# What does a minibinder need to fit this CinA family protein?

An isoleucine sits at the center of this site on a CinA family protein from Leucobacter, projecting from a helix beside an exposed strand edge. The binder is an 80-residue helical miniprotein. All structures here are computed, so read every effect on binding as a prediction rather than a measurement.

Target sequence: MTTSRLGQEVVSRATRLTARIAIAESLTGGMLTDAIVSIPGASHVLNGGIVAYDTSLKRTLLGVDAELLRRQGPVDREVAIQMAAGVRVACATPRTTSAAAPAEFGIATTGVAGPDPDPQTGQPAGTVWIAVAWDGGVECEELACSGDRAAVREATVVRALQLLHRVLEIVEYAAPHRACPDSRYAGGETVTADRGDPVP

Starting binder: MSEEVERAVEDLRIILKFFFKSTGVKSVSREVLERIVRNPERFREFLRDLKRELERDGSEEAKKLIKKVDRLLEKIEKSS

This is the structural model for those sequences.
Amino acid sequence: MTTSRLGQEVVSRATRLTARIAIAESLTGGMLTDAIVSIPGASHVLNGGIVAYDTSLKRTLLGVDAELLRRQGPVDREVAIQMAAGVRVACATPRTTSAAAPAEFGIATTGVAGPDPDPQTGQPAGTVWIAVAWDGGVECEELACSGDRAAVREATVVRALQLLHRVLEIVEYAAPHRACPDSRYAGGETVTADRGDPVP
Amino acid sequence: MSEEVERAVEDLRIILKFFFKSTGVKSVSREVLERIVRNPERFREFLRDLKRELERDGSEEAKKLIKKVDRLLEKIEKSS
Repeated sequence: MTTSRLGQEVVSRATRLTARIAIAESLTGGMLTDAIVSIPGASHVLNGGIVAYDTSLKRTLLGVDAELLRRQGPVDREVAIQMAAGVRVACATPRTTSAAAPAEFGIATTGVAGPDPDPQTGQPAGTVWIAVAWDGGVECEELACSGDRAAVREATVVRALQLLHRVLEIVEYAAPHRACPDSRYAGGETVTADRGDPVP
Repeated sequence: MSEEVERAVEDLRIILKFFFKSTGVKSVSREVLERIVRNPERFREFLRDLKRELERDGSEEAKKLIKKVDRLLEKIEKSS
């Protein structure tokens, strides 16, 4: 599935869910946010994106634990999870009231684009973590990307969209809907997915 | 009955692991997957979508998972 088609599917599913997305980026530098912004209708589903490129901004903008960053560096499973969770809150927007509400979904990318390994940890170029966080769970994925800096960044965007699309699909299929006797009738209420147990 | 649902949730999780390339971290909660499994129409639709994606993939692992999807679809048919 192409980046454009993945972006269209993400916007379409989030629209049907009446769900908002927030994006935290590091190595991808805004490319993931742009992949969504470029799709007509994105303003109904995208709250915003934050590029926390310097490691310290993962703490100050996204609330990633300072000790975790010191011990594990910026490219780590738990760092990506906290970035995804943190960006939901950092990009909270007003909805039906003046009070801001967190985005229903957060997605994060962090990794070593290269050509050099991470200076703090020595992790090789192409090491990337992606995470999606929402009330119903957390999904994350480690990548070992091949190629140069541009290839690593592009592969990360594709996999991030695939992960987010899959999560949205699962949530859409799990969404409650009205008791409806006609199976040929595709209409129905679009509802926000109910929370599952919180994921730390 | 609860045993049937548990097995279907675990089978669905195995199929989804293929698409997530999971590295052993937390995944979609059991409660979310259970909502899908407990709605046969939604479960059937989701399995059909996953099957189409597995068919596009074409790998040997995807072919094995298609067999698992087909068994689940058969169970839904028999339980209807």

That isoleucine is target Ile170, initially surrounded by binder Leu16, Phe20, Val28, Ile36 and Phe46. The same target helix presents Arg166, Glu169, Tyr173 and Ala174, while the binder's first loop follows target Gly136 through Glu141. Below, residues numbered 77 or higher belong to the target, and lower numbers belong to the binder. Each mutant is compared with the parent, meaning the best design so far.

## The binder helices and their connecting loop

V25Q/L33M/R42E/D49F is predicted to be strongly deleterious, and no reliable complex emerges. In the parent, Val25 and Leu33 only graze the target, but Arg42 hydrogen-bonds to the Glu172 backbone and Asp49 to Tyr173. Losing those bonds while adding negative charge near an acidic stretch could be costly, though no substitution can be blamed individually.

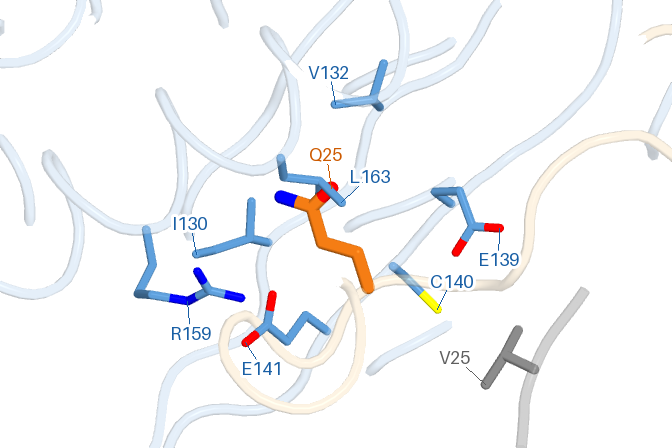
V25Q overlaid on the parent's pose near target Glu139, Cys140 and Glu141, with the old side chain gray, the new one orange and target residues blue. The close-ups each come from a single predicted structure, whose polar contacts are dashed; some don't hold up in repeat predictions, and the text doesn't count them.

F19Y is predicted to bind worse. Phe19, on the first helix, rests against Arg166, and tyrosine adds only a hydroxyl to that ring. The mutant's placement is uncertain, so its contacts cannot explain the loss.

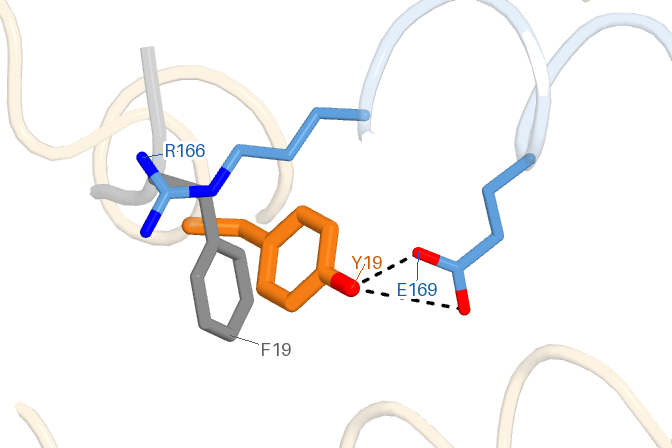
F19Y beside target Arg166 and Glu169.

For F19M/E31D, the predicted effect is neutral, and the parent stays. Methionine only brushes Arg166, while neither acid at position 31 holds a lasting contact. The phenylalanine ring therefore seems dispensable in this background.

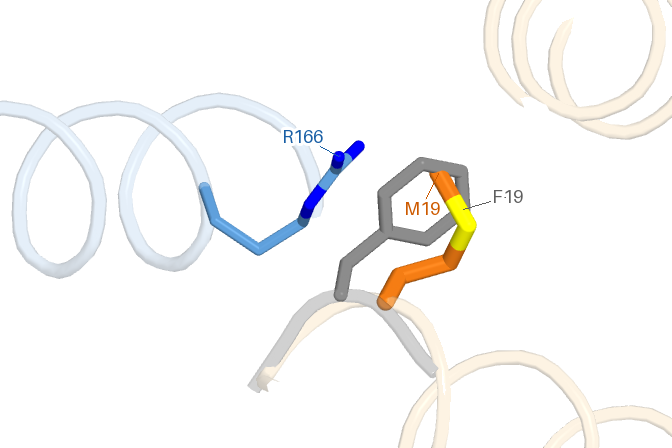
F19M next to target Arg166.

E31F/E41N/E45Y/F46L is predicted to bind much worse. Glu31 and Glu41 have little contact with the target, whereas Glu45 lies against Tyr173 and Phe46 spans Glu169, Ile170 and Tyr173. The mutant removes three negative charges and shrinks an interface side chain, but without a dependable bound model these effects cannot be separated.

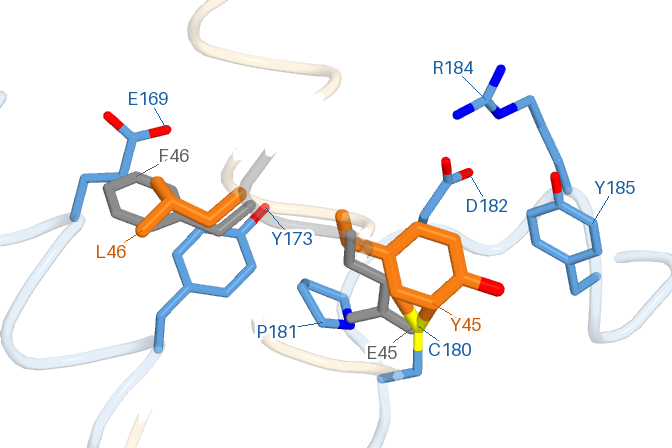
E45Y and F46L with target Glu169, Tyr173 and nearby residues including Asp182.

E31Y alone is predicted to be strongly deleterious. Glu31, on the second helix, has no steady target partner, and the mutant finds no convincing placement, so contacts offer no explanation. Both aromatics tried here accompany large losses while aspartate is tolerated, which hints that this position prefers a charged surface residue.

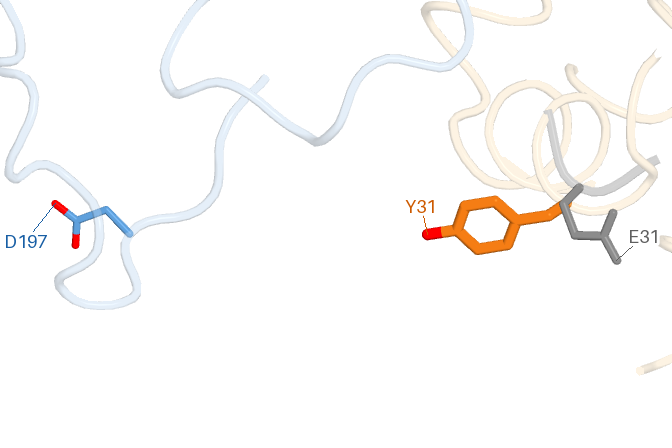
E31Y with target Asp197.

## The strand edge and the neighboring helix face

S27G is predicted to bind much better and becomes the parent. Ser27 only skims Val138 and Glu139, whereas Gly27 makes a backbone-to-backbone hydrogen bond with Val138, and neighboring Lys26 settles against the same residue. Glycine can adopt backbone angles that are strained for other amino acids, which probably lets the loop meet the strand's free hydrogen-bonding groups.

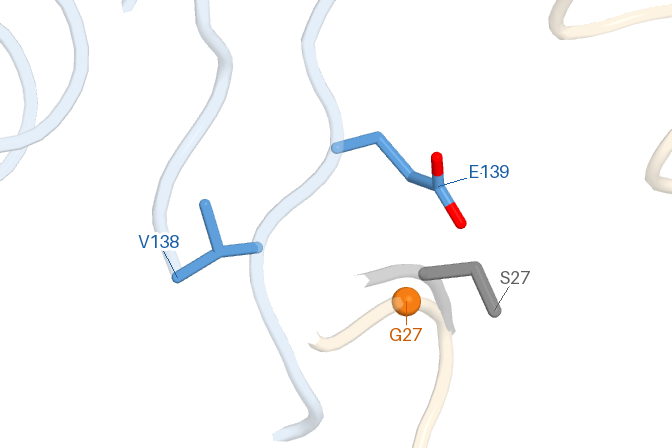
S27G alongside target Val138 and Glu139.

On this background, G24S/V32L is predicted to be deleterious. Ser24 keeps glycine's faint contact with Arg77 and adds another with Cys140. Position 32 trades Gly136 for Trp134 and Ala174, while binder Glu45 ends up near the like-charged Asp182. That repulsion may contribute, and the new hydrophobic contacts evidently do not make up the difference.

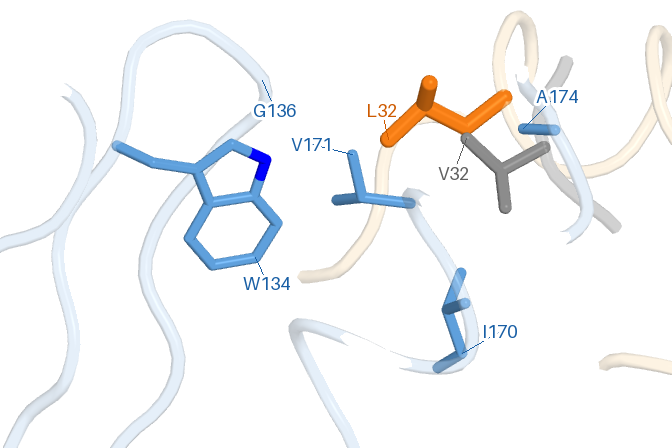
V32L among target Trp134, Gly136, Ile170, Val171 and Ala174.

R42K/F46L is predicted to be beneficial, and both substitutions carry forward. Lys42 stays against Tyr173 but gives up arginine's hydrogen bonds to the Glu172 and Ala175 backbones. Leu46 keeps Ile170 and Tyr173 while withdrawing from Glu169. In the loop, Lys26 loses its packing with Val138, as does Val28 with Glu139. Lost contacts do not readily explain a gain, although leucine may fit the nonpolar patch without crowding the adjacent carboxylate.

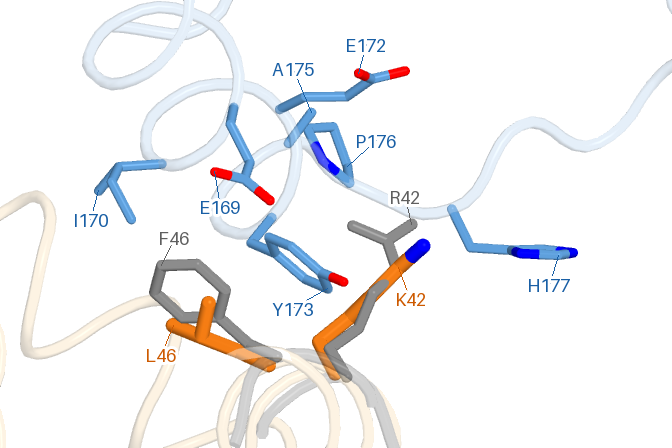
R42K and F46L facing target Glu169, Ile170, Glu172, Tyr173 and Ala175.

With V32F, predicted binding is much worse. Phenylalanine retains valine's contact with Gly136 and also reaches Val171 and Ala174. Together with the leucine mutant, this suggests that extra bulk at position 32 disturbs the seating of the second helix, even while touching more of the target.

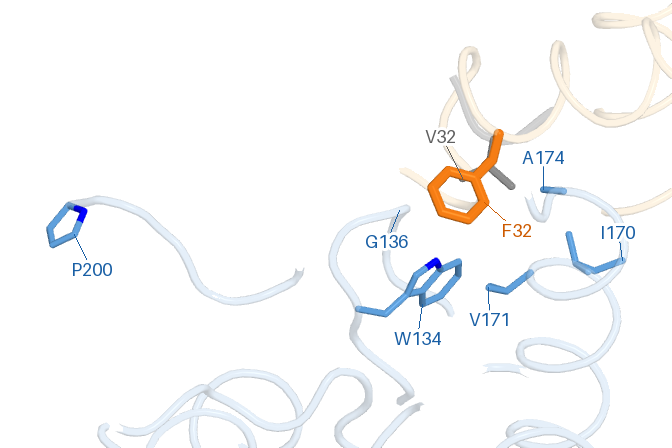
V32F near target Trp134, Gly136, Val171 and Ala174.

K42D/E45Y/L46H/L50I is predicted to be highly deleterious, with no trustworthy bound arrangement. In the parent, Lys42, Glu45 and Leu46 gather around Tyr173, Leu46 also covers Ile170, and Leu50 just reaches Arg166. A polar histidine on the hydrophobic patch is one plausible problem, and an acid at position 42 is another.

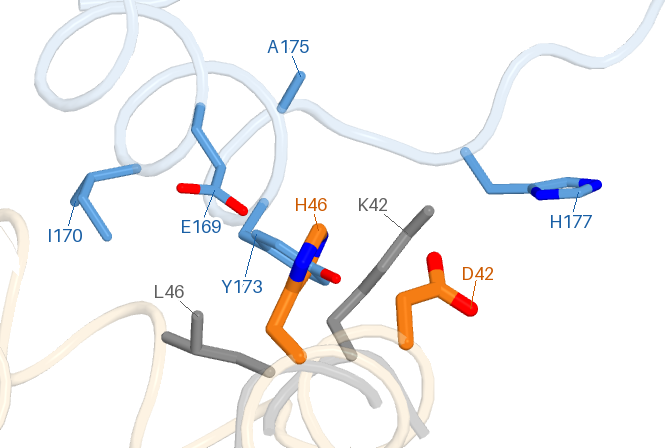
L46H and K42D overlaid on the parent's pose, near target Glu169, Ile170 and Tyr173.

G24S by itself is predicted to bind much worse. Serine again adds a glancing contact with Cys140 to the one with Arg77, while binder Val25 loses its packing against Cys140. In this parent, serine may restrict the loop without earning a hydrogen bond in return.

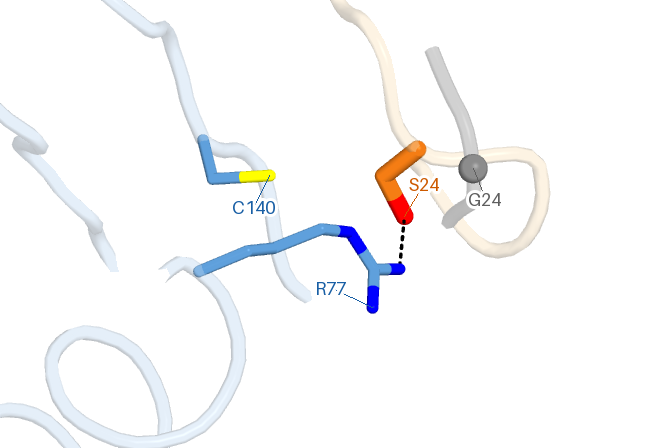
G24S with target Arg77 and Cys140.

The prediction for F19E/V28W/K42M/E53W is strongly deleterious. Glu19 gains a salt bridge to Arg166, Trp53 replaces one with simple packing, and Met42 stays on Tyr173. Trp28 still meets Ile170 but lacks valine's Trp134 contact and backbone hydrogen bond to Glu139. The binder shifts, separating Val25 from Cys140 and breaking the bond from Asp49 to Tyr173. Tryptophan may be too bulky at position 28, though it is not tested alone.

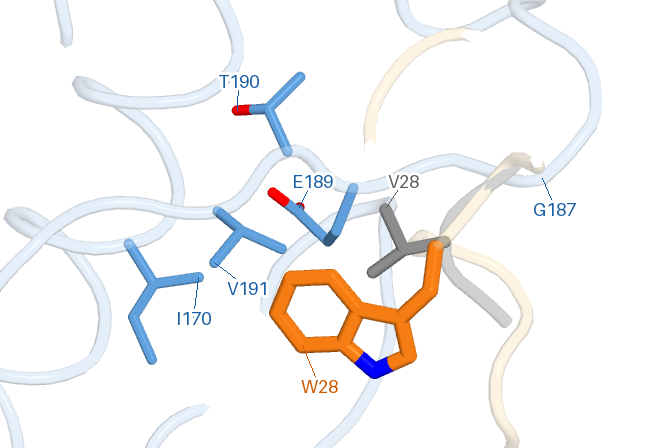
V28W with target Ile170, Glu189 and Val191, the parent overlaid on the mutant's pose.

F19Y/G24S/V28M/D49H is predicted to bind better, making it the new parent. Tyr19 stays against Arg166, adds a backbone hydrogen bond to it and also bonds to Glu169. His49 exchanges aspartate's bond to Tyr173 for one to Glu169, removing a close pairing of negative charges, and the similar pairing of Glu53 with Glu169 disappears. Flexible Met28 keeps valine's contacts and extends to Val167.

Along the strand, Ser24 now hydrogen-bonds to Glu139 and the Val138 backbone. Binder Lys17 gains a salt bridge to Glu139, while Lys21 and Ser22 settle against Glu141 and Glu139, respectively. F19Y and G24S are each predicted to be deleterious alone, so their value seems to depend on context, perhaps on a rearrangement that gives their hydroxyls partners.

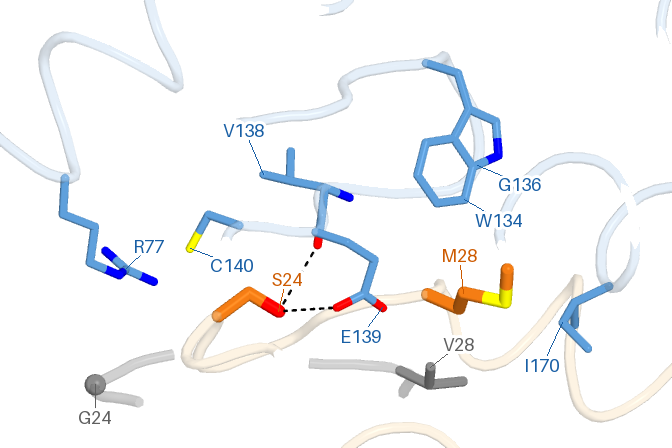
V28M and G24S with target Trp134, Val138, Glu139, Cys140 and Ile170.

## The hydrophobic center and its polar rim

F20K/S24D/V25A/R35T is predicted to be strongly deleterious. Phe20 bridges strand and helix, touching Glu139, Leu163, Arg166, Val167 and Ile170. Lysine forms a salt bridge with Glu139 but abandons the hydrophobic partners, and Lys17 loses its own bridge. Asp24 swaps serine's strand hydrogen bonds for a salt bridge with Arg77, while positions 25 and 35 keep their contacts. The new ion pairs apparently cannot replace nonpolar burial and a well-seated loop.

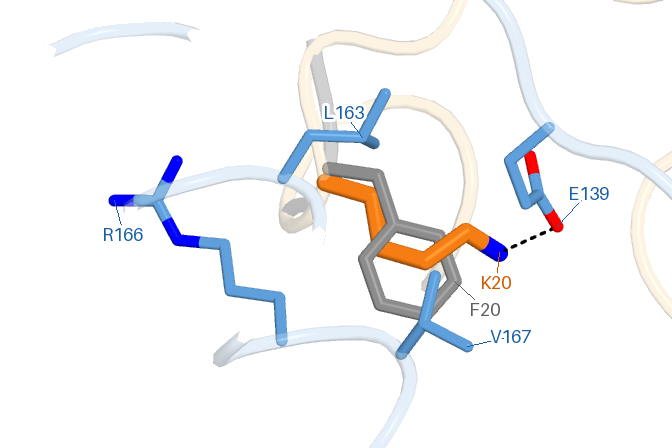
F20K with target Glu139, Leu163, Arg166 and Val167, the parent overlaid on the mutant's pose.

L16I/F20Q/V25Q/R35M gives much worse predicted binding. Ile16 and Met35 preserve contacts with Ile170 and Ala174, respectively, and Gln25 loses a marginal one with Arg77. Gln20 hydrogen-bonds with Arg166 but no longer reaches Leu163 or Ile170, and the Lys17 salt bridge is lost. Again, a polar replacement for Phe20 is the likely, though unisolated, cause.

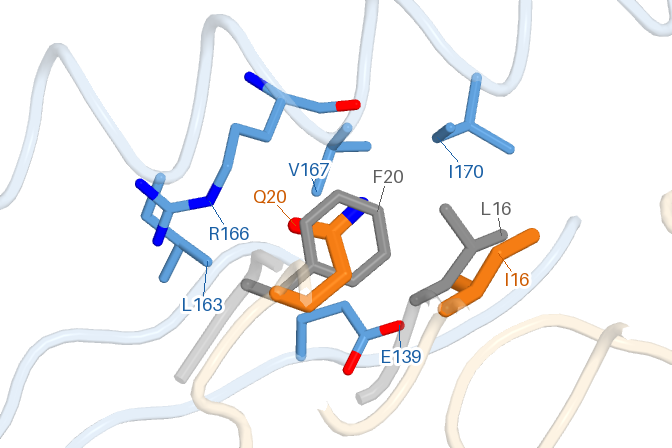
F20Q and L16I against target Glu139, Leu163, Arg166, Val167 and Ile170.

R38Q/H49N is predicted to bind far worse. Position 38 has no stable target contact either way. Asn49 bonds to Tyr173 instead of Glu169, and across the interface Lys17, Lys21 and Ser22 lose contacts with the strand. This suggests that the link from His49 to Glu169 helps orient the whole binder, although R38Q could contribute indirectly.

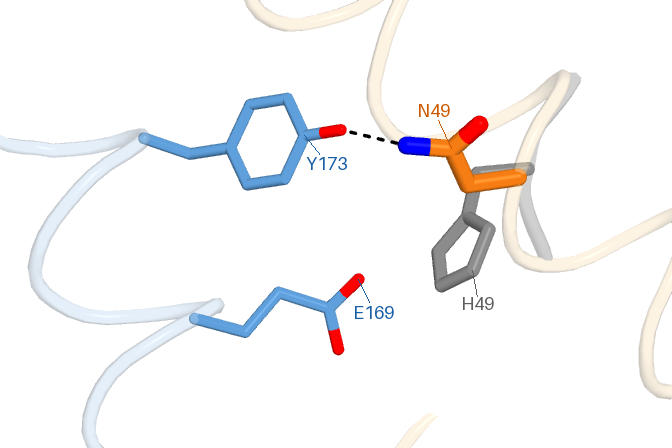
H49N beside target Glu169 and Tyr173.

For L16N/I36F/R38I/E45H, the predicted effect is severely deleterious, and the binder cannot be placed reliably. In the parent, Leu16 covers Ile170 and Ile36 fits against Tyr173 and Ala174, while Arg38 and Glu45 are peripheral. Making position 16 polar while enlarging position 36 could spoil the fit around the target helix.

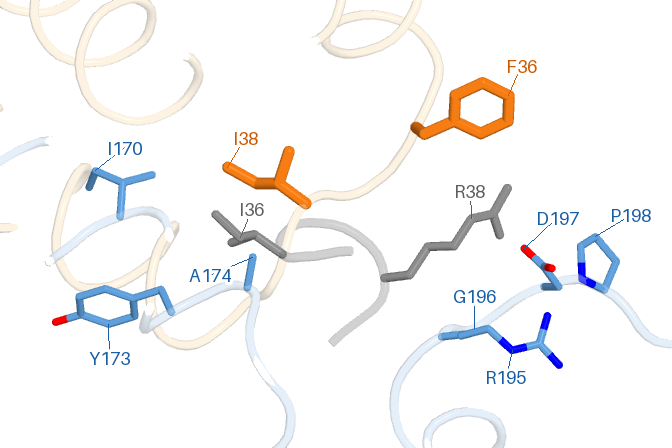
I36F and R38I overlaid on the parent's pose, near target Ile170, Tyr173, Ala174 and Asp197.

Y19W/R38E/N39D/L46Y is predicted to bind much worse. Trp19 preserves the Arg166 interactions but lacks tyrosine's bond to Glu169. Tyr46 touches the same residues as leucine, and positions 38 and 39 remain off the target. Elsewhere, Phe20 slips off Ile170, and Lys17 and Ser22 lose contacts with Glu139. Despite additions such as Thr23 against Trp129, the larger rings may push the binder out of its preferred fit.

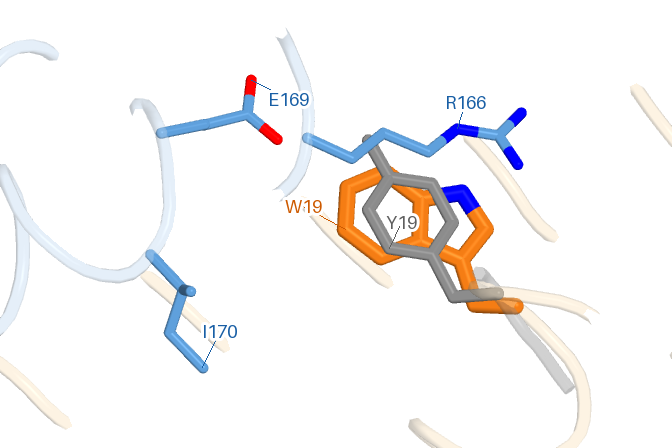
Y19W near target Arg166, Glu169 and Ile170.

## The whole interface

The best design overall carries F19Y/G24S/S27G/V28M/R42K/F46L/D49H. It is predicted to bind much better than the starting binder, and its interface is modeled with confidence.

Final binder: MSEEVERAVEDLRIILKFYFKSTSVKGMSREVLERIVRNPEKFRELLRHLKRELERDGSEEAKKLIKKVDRLLEKIEKSS

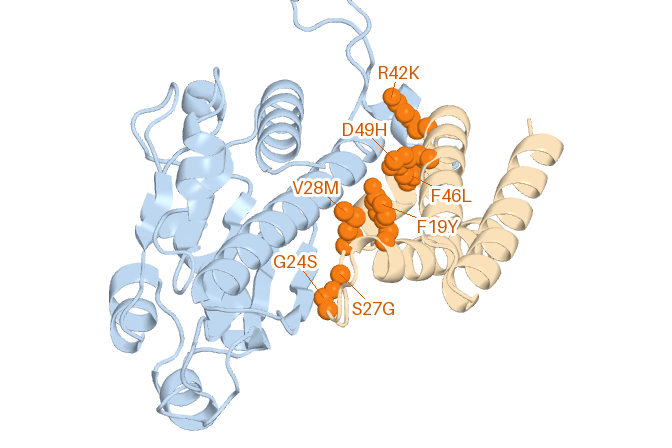
The final complex, with the target pale blue, the binder pale orange and side chains that differ from the start as orange spheres.

The predictions favor a hydrophobic cluster around target Ile170, with an aromatic Phe20 and medium-sized Leu16, Met28 and Leu46. Compact Val32 suits the approach to Gly136, and Ile36 covers Tyr173 and Ala174.

Along the target strand, they favor a loop that bonds through its backbone. Gly27 is the one individually isolated gain, pairing with Val138, while Thr23 pairs with Cys140 and Ser29 with Gly136. The target's acids call for hydrogen-bond donors or positive charge: Lys17, Ser22 and Ser24 for Glu139, and Tyr19 and His49 for Glu169. Treat Tyr19, Ser24, Met28 and His49 as a set, since their predicted benefit appears only in combination.

The predictions argue against aromatics at positions 31 and 32. More tentatively, because the evidence comes from combined substitutions, they disfavor polar residues at 16, 20 and 46, tryptophan at 19 or 28, acids at 42 and asparagine at 49. In these models, an added contact seldom pays if it costs the central packing or the loop's hold on the strand.